Engineer: How does a binder grip a site that sets an exposed, largely hydrophobic strand beside a cluster of acidic side chains? The target is an acyl carrier protein from Enterobacterales: MSQVTDTAVRDFVKNELPLVTTLFLKKVDVDDQFALQELHEADDLAEMAAKYFSRFNVQSAPFSLENYFPWKTPTLLCRKPINQDKKPLTINMFIESARAGKWLYG

The starting nanobody is: QVQLVESGGGLVQPGGSLRLSCAASGFTLSDYINIWVRQAPGKGPEWIAYINKGYIVHRDDSTKGRFTISRDNAKNTLYLQMTSLKPEDTALYYCARRDVQYPGLDYRGPGTQVTVSS

Predicted structure:
């Protein structure tokens, strides 16, 4: 069963990213399909990913940050629908790539 | 015109507390990512924490649990509450904004000096 490896990857990704809270200091928790760019900036995700590749012995090519950033976020002044032209980066992608031993998503 | 003006810095003893303020004018804070950054002499800028879409990202482990970012939308003002101050917290503290669509800081304030010394 891959659940032990999946849990280890999930915990690693969550622990290597900065703590995120609401304005009332309540911890925000995310599921495996959540786009991490919604909460985290490129340099934090890149730092976490580099540690992940080493920790889980995952071949990092073809991982490229330009496939995931810049990530668009809404403003109160903008009424346009937000169309992301970059791929989401999710915990599930790290889990699946760890199972494969290489980054699967570019 | 866009302005960010910090205040509340000064000389404080180790273990002390300070509250920094960042008054914004020319734009609404909640339309942007709001950041507190510090820079000690001879070191690069260090992001302490930022507010994005009503979430706080606590970036700097060394200040975790001691420094708290908050925002008062009615006053258009960003705050940094600092407690348990240490000599290594001595730095120029400034607030900045980032456009939600583009990377990098587009405006920052001149900063307020915090000096922690016995």
């Amino acid at each position: 069963m891959s659940q032990v490896t999946d849990t280890a990857v999930r915990d690693f990704v969550k622990n290597e990213l900065p703590l995120v809270t609401t304005l009332f200091l309540k911890k925000v928790d995310v599921d495996d399909q959540f786009a991490l760019q919604e909460l985290h900036e490129a340099d934090d995700l890149a730092e976490m990913a580099a540690k992940y590749f080493s920790r889980f012995n995952v071949q990092s090519a073809p991982f490229s940050l330009e496939n995931y950033f810049p990530w668009k976020t809404p403003t109160l002044l903008c009424r346009k629908p937000i169309n992301q032209d970059k791929k989401p980066l999710t915990i599930n992608m790290f889990i699946e790539s760890a199972r494969a031993g290489k980054w699967l998503y570019g | 015109q866009v302005q960010l003006v910090e205040s509340g810095g000064g000389l404080v003893q180790p273990g002390g507390s300070l509250r920094l303020s960042c008054a914004a004018s020319g734009f609404t804070l909640s339309d942007y990512i709001n950041i507190w950054v510090r820079q000690a002499p001879g070191k690069g800028p260090e992001w302490i924490a930022y507010i994005n879409k009503g979430y706080i990202v606590h970036r700097d482990d060394s200040t975790k649990g001691r420094f708290t970012i908050s925002r008062d939308n009615a006053k258009n003002t960003l705050y940094l509450q600092m407690t348990s101050l240490k000599p290594e917290d001595t730095a120029l503290y400034y607030c900045a904004r980032r456009d939600v669509q583009y990377p990098g800081l587009d405006y920052r304030g001149p900063g307020t000096q915090v000096t922690v010394s016995s």

Analyst: All structures and outcomes here are computed predictions about the interface, not measurements. Numbering is sequential along each chain, not an antibody scheme. The binder's CDR2 pairs its backbone with that strand, while K53, R59 and R98 meet the target's acids.

Engineer: Imagine the start with I56L and H58D in CDR2. How does affinity compare?

Analyst: It is predicted to be far lower. Originally, I56 and H58 form backbone hydrogen bonds with target T21 and L19, and the histidine also packs against both. The variant has no reliable placement, so the cause is unclear.

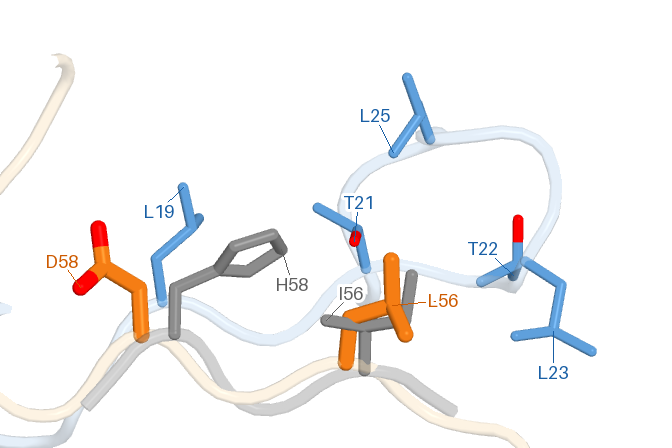
I56L and H58D, with old side chains gray, new ones orange, and target L19, T21 and L23 blue. Here and below, any dashes link polar atoms that lie close in one sampled model; the text counts only contacts that most of the models share.

Engineer: Do D31Q in CDR1 and I56M improve binding?

Analyst: No, predicted binding is much worse. D31 starts against target L76 and I56 against target L23. Flexible methionine may support the strand less well than branched isoleucine, but the new contacts are uncertain.

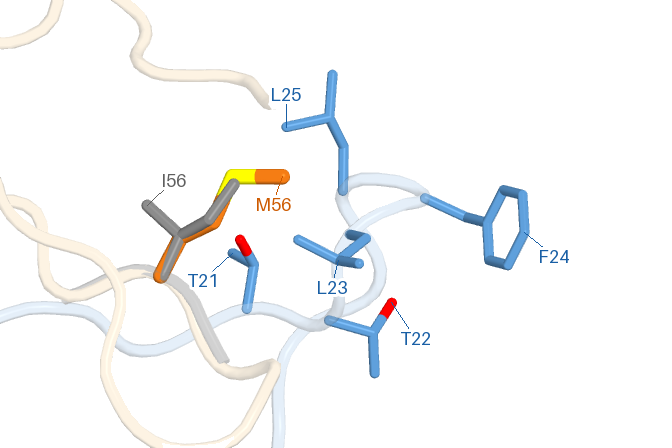
I56M near target T21 and L23.

Engineer: If CDR2 carries K53G and H58N, does binding get stronger?

Analyst: No, it is expected to weaken. Glycine gives up lysine's salt bridge to target E38 and its packing against target T73 and P74. N58 keeps the backbone bond to target L19 but loses histidine's packing and its hydrogen bond to target T21.

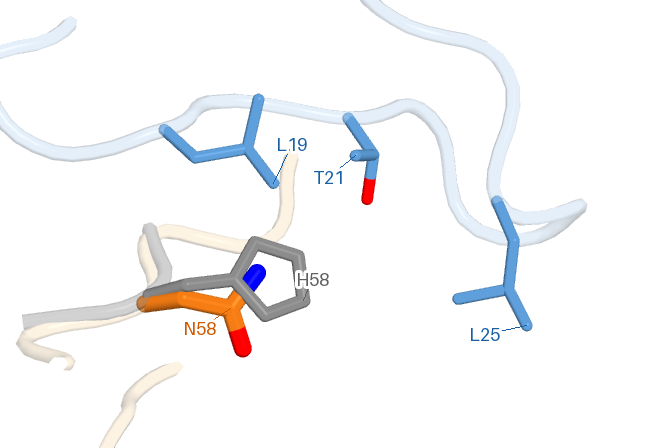
H58N beside target L19 and T21.

Engineer: Is combining Y50W, G54M and V57L in CDR2 with R98S in CDR3 beneficial, detrimental or neutral?

Analyst: Strongly detrimental, as modelled. Beforehand, Y50 and R98 engage target E41, G54 bonds to target L23, and V57 touches target P18. Serine cannot replace arginine's salt bridge, but with no dependable pose, no single mutation can be blamed.

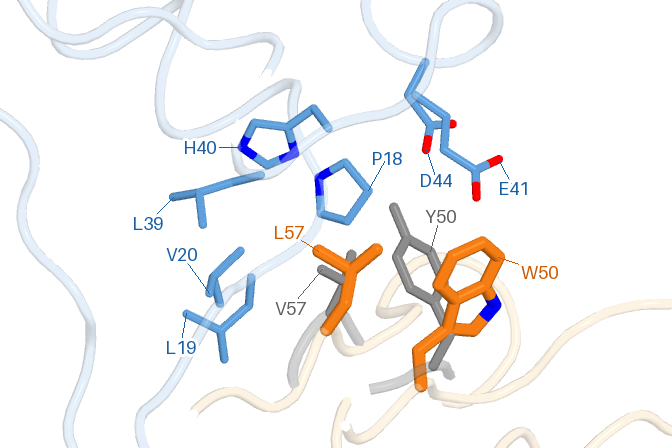
V57L and Y50W with target P18, V20 and E41.

Engineer: Suppose only Y50H and G54I are made. Where does affinity land?

Analyst: Far lower, in the prediction. Histidine shrinks the ring against target E41, and isoleucine restricts the backbone that bonds to target L23. Either might matter, but the binder's position is unresolved.

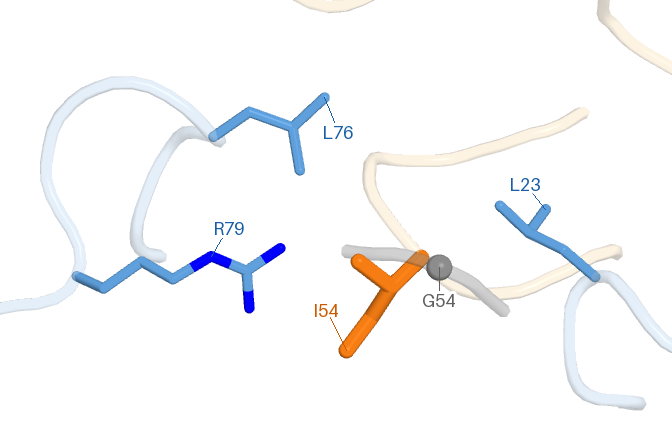
G54I near target L23, L76 and R79.

Engineer: Does K53G with H58D help?

Analyst: No, computed binding is far worse, with no trustworthy pose. This differs from the less damaging K53G and H58N design only at position 58, suggesting that a negative charge suits the spot beside target L19 and T21 poorly.

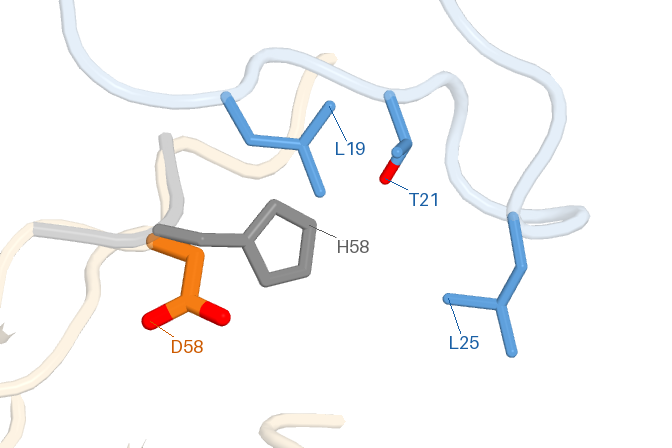
H58D beside target L19 and T21.

Engineer: With D31E in CDR1 and R59S in CDR2, would binding strengthen?

Analyst: No, it is predicted to weaken. Glutamate lengthens the side chain that touches target L76, and serine removes the charge pairing with target D43 and D44. That loss is a plausible cause, though the new arrangement is uncertain.

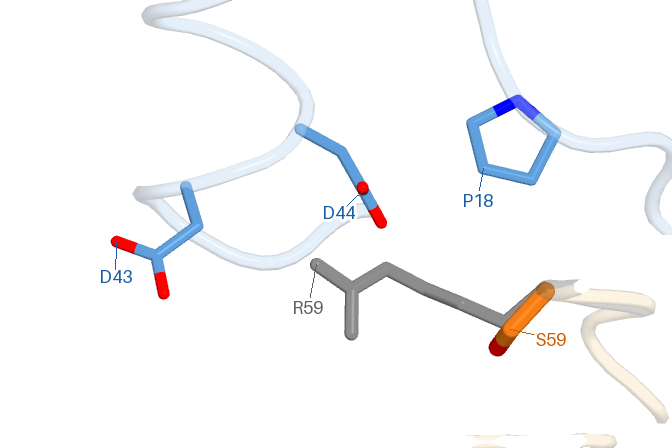
R59S with target P18, D43 and D44.

Engineer: What label fits Y55K with R59I, both in CDR2?

Analyst: Strongly detrimental, by prediction. Y55 normally lies on target V20, V28 and L39. No convincing pose emerges, but putting charge on that hydrophobic patch while removing it beside the acids probably mismatches both surfaces.

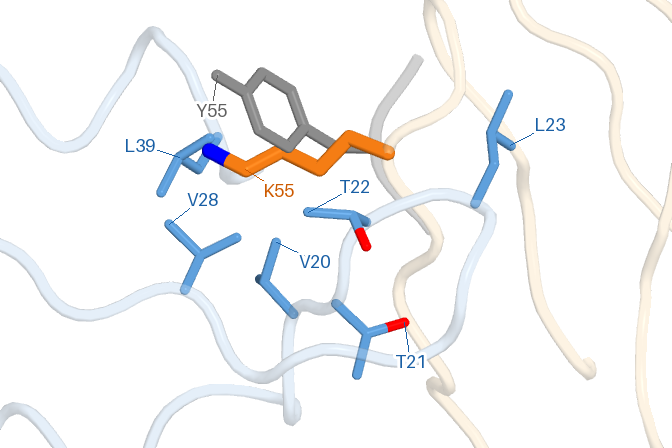
Y55K laid onto the earlier design's pose, with target V20, V28 and L39.

Engineer: Picture N52K and K53G in CDR2. How does affinity compare with the start?

Analyst: Predicted affinity is higher, and this becomes the working design. N52 only grazes the target, whereas K52 forms a salt bridge with target E41, bonds to target Q37's backbone and packs against target L39 and T73. Y50 gains a bond to target E41's backbone. G53 loses its lysine's contacts, so the charge seems better placed at 52.

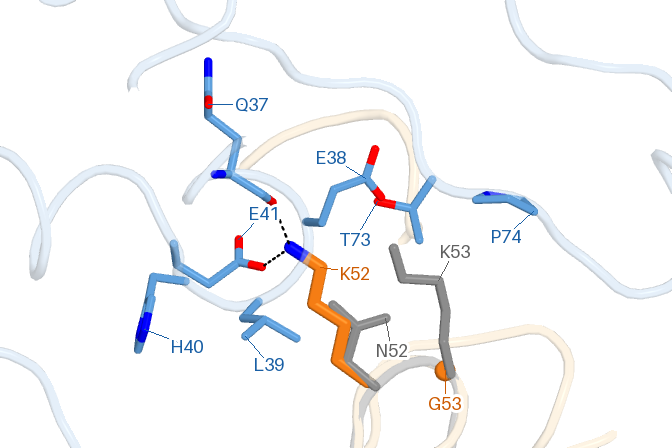
N52K and K53G among target Q37, E38, E41 and T73.

Engineer: Do Y50A and I56V in CDR2 improve on that?

Analyst: No, modelled binding is much worse. V56 preserves isoleucine's contacts with target T21 and L23, but A50 loses both packing and hydrogen bonding with target E41. The missing tyrosine is the likelier cause.

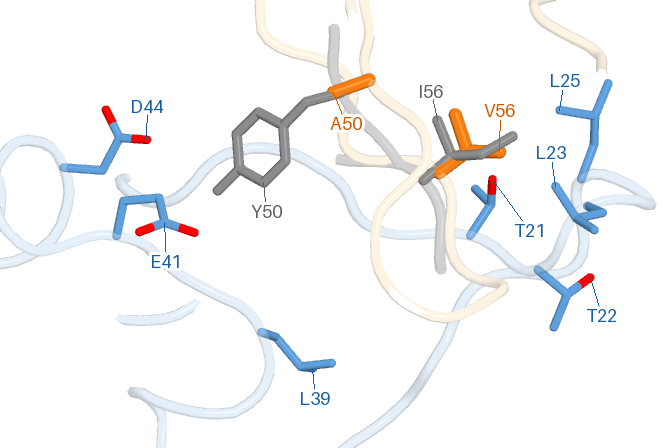
I56V and Y50A with target T21, L23 and E41.

Engineer: If CDR2 carries G54W and V57M, does binding tighten?

Analyst: Yes, it is predicted to, and both join the working design. Where G54 now only brushes the target, W54 makes a backbone bond with target L23 and rests against target L76 and R79. The longer M57 extends valine's contact with target P18 to target V20 and L39. Added packing may outweigh R59's lost salt bridge to target D43.

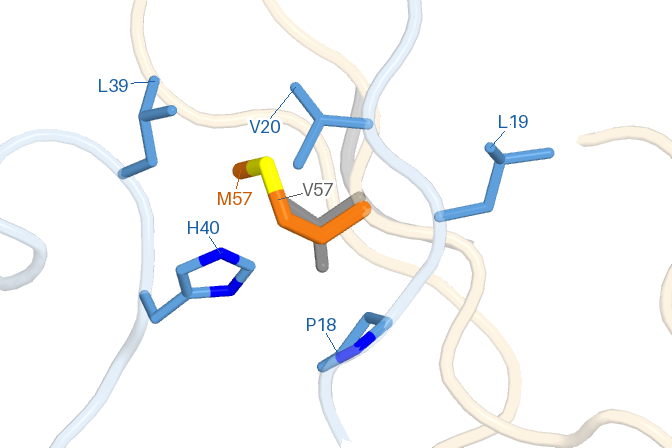
V57M near target P18, V20 and L39.

Engineer: How would you classify I33T in CDR1, W54G in CDR2, and R98K and Y102G in CDR3 together?

Analyst: Beneficial in the prediction, so the working design takes all four. T33 hydrogen-bonds to target E41, which isoleucine hardly reaches. K98 moves that position's salt bridge from target E41 to D43, where the binder's framework W47 now packs. G54 sheds tryptophan's packing but keeps the backbone bond, and position 102 makes little contact either way. Better pairing with the acids may explain the gain.

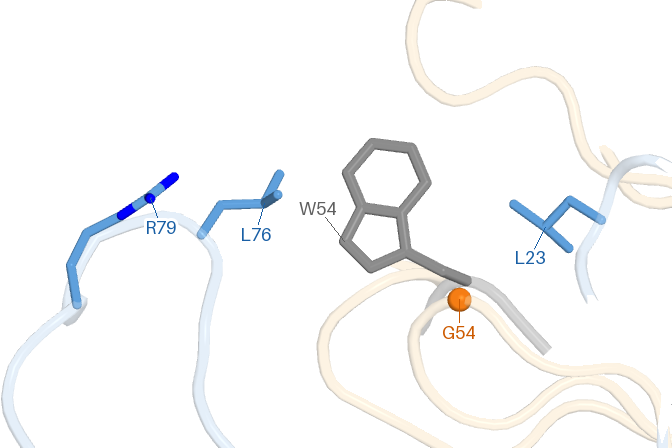
W54G with target L23, L76 and R79.

Engineer: Imagine T33I, M57V, H58D and Q101N, spanning all three CDRs. What happens to affinity?

Analyst: It is expected to fall steeply. I33 loses the hydrogen bond to target E41, V57 no longer reaches target L39, and D58 retains only its backbone bond to target L19. Position 101 stays marginal. Aspartate at 58 is again suspect, though not isolated.

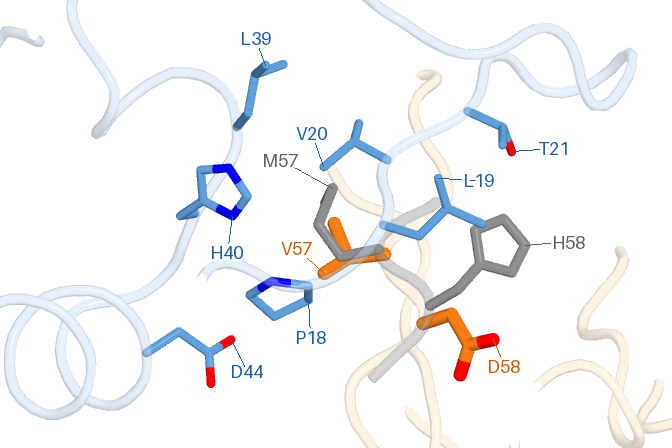
M57V and H58D with target P18, L19, T21 and L39.

Engineer: Do T33I and M57V help alongside V100P and Q101G in CDR3?

Analyst: No, predicted binding is far worse. The threonine's bond to target E41 disappears, V57 touches only target P18, and W47 and K98 leave target D43, although other salt bridges form. Positions 100 and 101 scarcely touch before or after, so any effect there may come through loop shape.

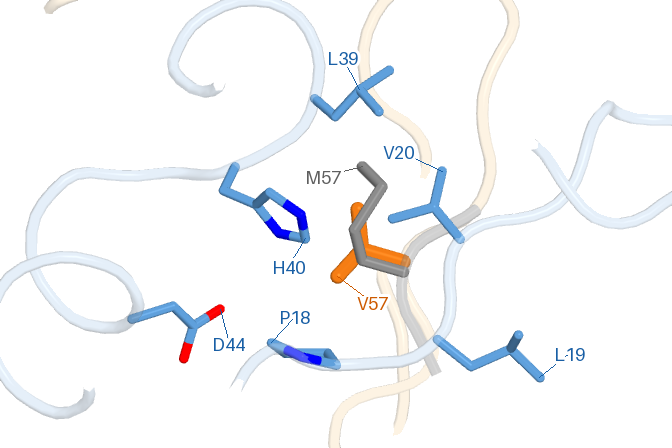
M57V near target P18, V20 and L39.

Engineer: If M57V comes with S30V in CDR1, is binding stronger?

Analyst: No, computed binding stays about the same, and the working design is unchanged. V30 touches target L76 as serine does, while V57 gives up target V20 and L39. Methionine's reach therefore looks dispensable, unless V30 compensates.

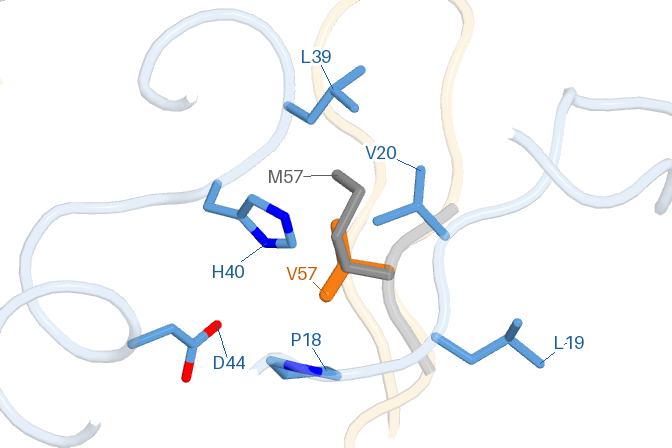
M57V beside target P18, V20 and L39.

Engineer: Beneficial, detrimental or neutral: K52Y with M57V?

Analyst: Predicted to be strongly detrimental. Y52 lies against target T73 and L76, abandoning lysine's salt bridge to target E41 and its bonds to the backbone of target Q37 and H40. T33 also lets go of target E41. V57 again packs less, but its earlier tolerance points toward K52Y.

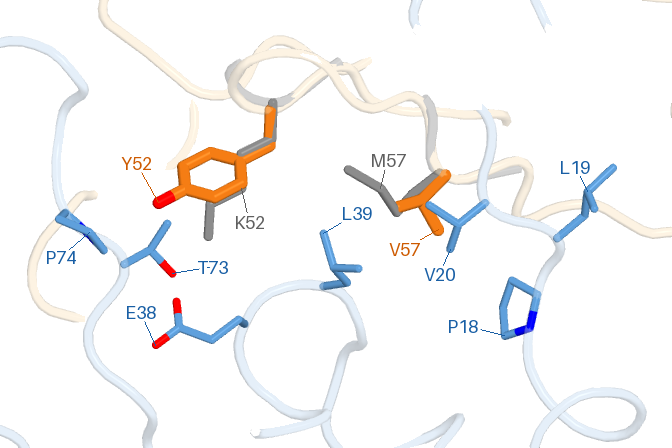
K52Y and M57V with target P18, L39 and T73, the old binder laid onto the new pose.

Engineer: Consider K52N and Y55L instead. How does affinity compare?

Analyst: Modelled affinity is far lower. N52 holds none of lysine's contacts, and the smaller L55 keeps target V20 but loses target V28 and L39. Both the polar and hydrophobic losses probably contribute.

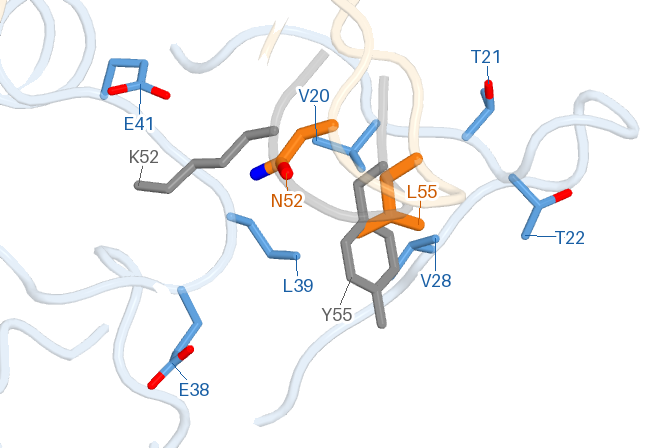
Y55L and K52N with target V20, V28, L39 and E41.

Engineer: Does pairing T33I with K98R improve binding?

Analyst: No, it makes predicted binding worse. I33 cannot replace threonine's hydrogen bond, and R98 pairs with target E41 instead of D43. This suggests that T33 and K98 help as a pair, without separating their contributions.

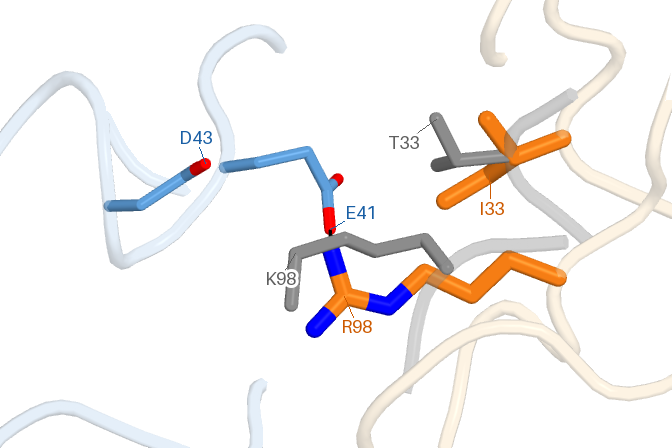
K98R and T33I beside target E41 and D43.

Engineer: Which design is best overall?

Analyst: The one carrying I33T, N52K, K53G, V57M, R98K and Y102G. It is predicted to bind far better than the start, with a confidently modelled interface: QVQLVESGGGLVQPGGSLRLSCAASGFTLSDYTNIWVRQAPGKGPEWIAYIKGGYIMHRDDSTKGRFTISRDNAKNTLYLQMTSLKPEDTALYYCARKDVQGPGLDYRGPGTQVTVSS

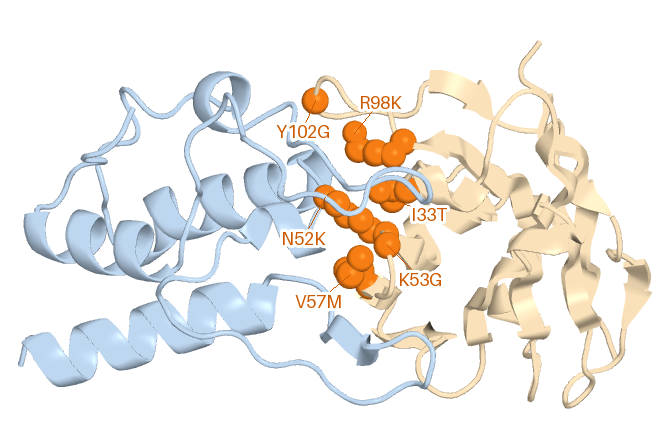
The whole final complex, with the target pale blue, the binder pale orange and side chains that differ from the start as orange spheres.

Engineer: What does this target want from a binder?

Analyst: The predictions favor a CDR2 whose backbone at 54, 56 and 58 pairs with target L23, T21 and L19. Histidine at 58 adds packing and a hydrogen bond, while aromatic Y55 and nonpolar side chains at 56 and 57 cover the hydrophobic surface. Position 54 can hold glycine or tryptophan, and 57 apparently methionine or valine.

At the acidic cluster, they favor positive charges and hydroxyl groups: K52, Y50 and T33 around target E41, K98 at target D43, and R59 at target D44 and E47. Although the mutations come in groups, the predictions argue against aspartate at 58, stripping the rings from 50 or 55, and removing the charge at 52 or 59.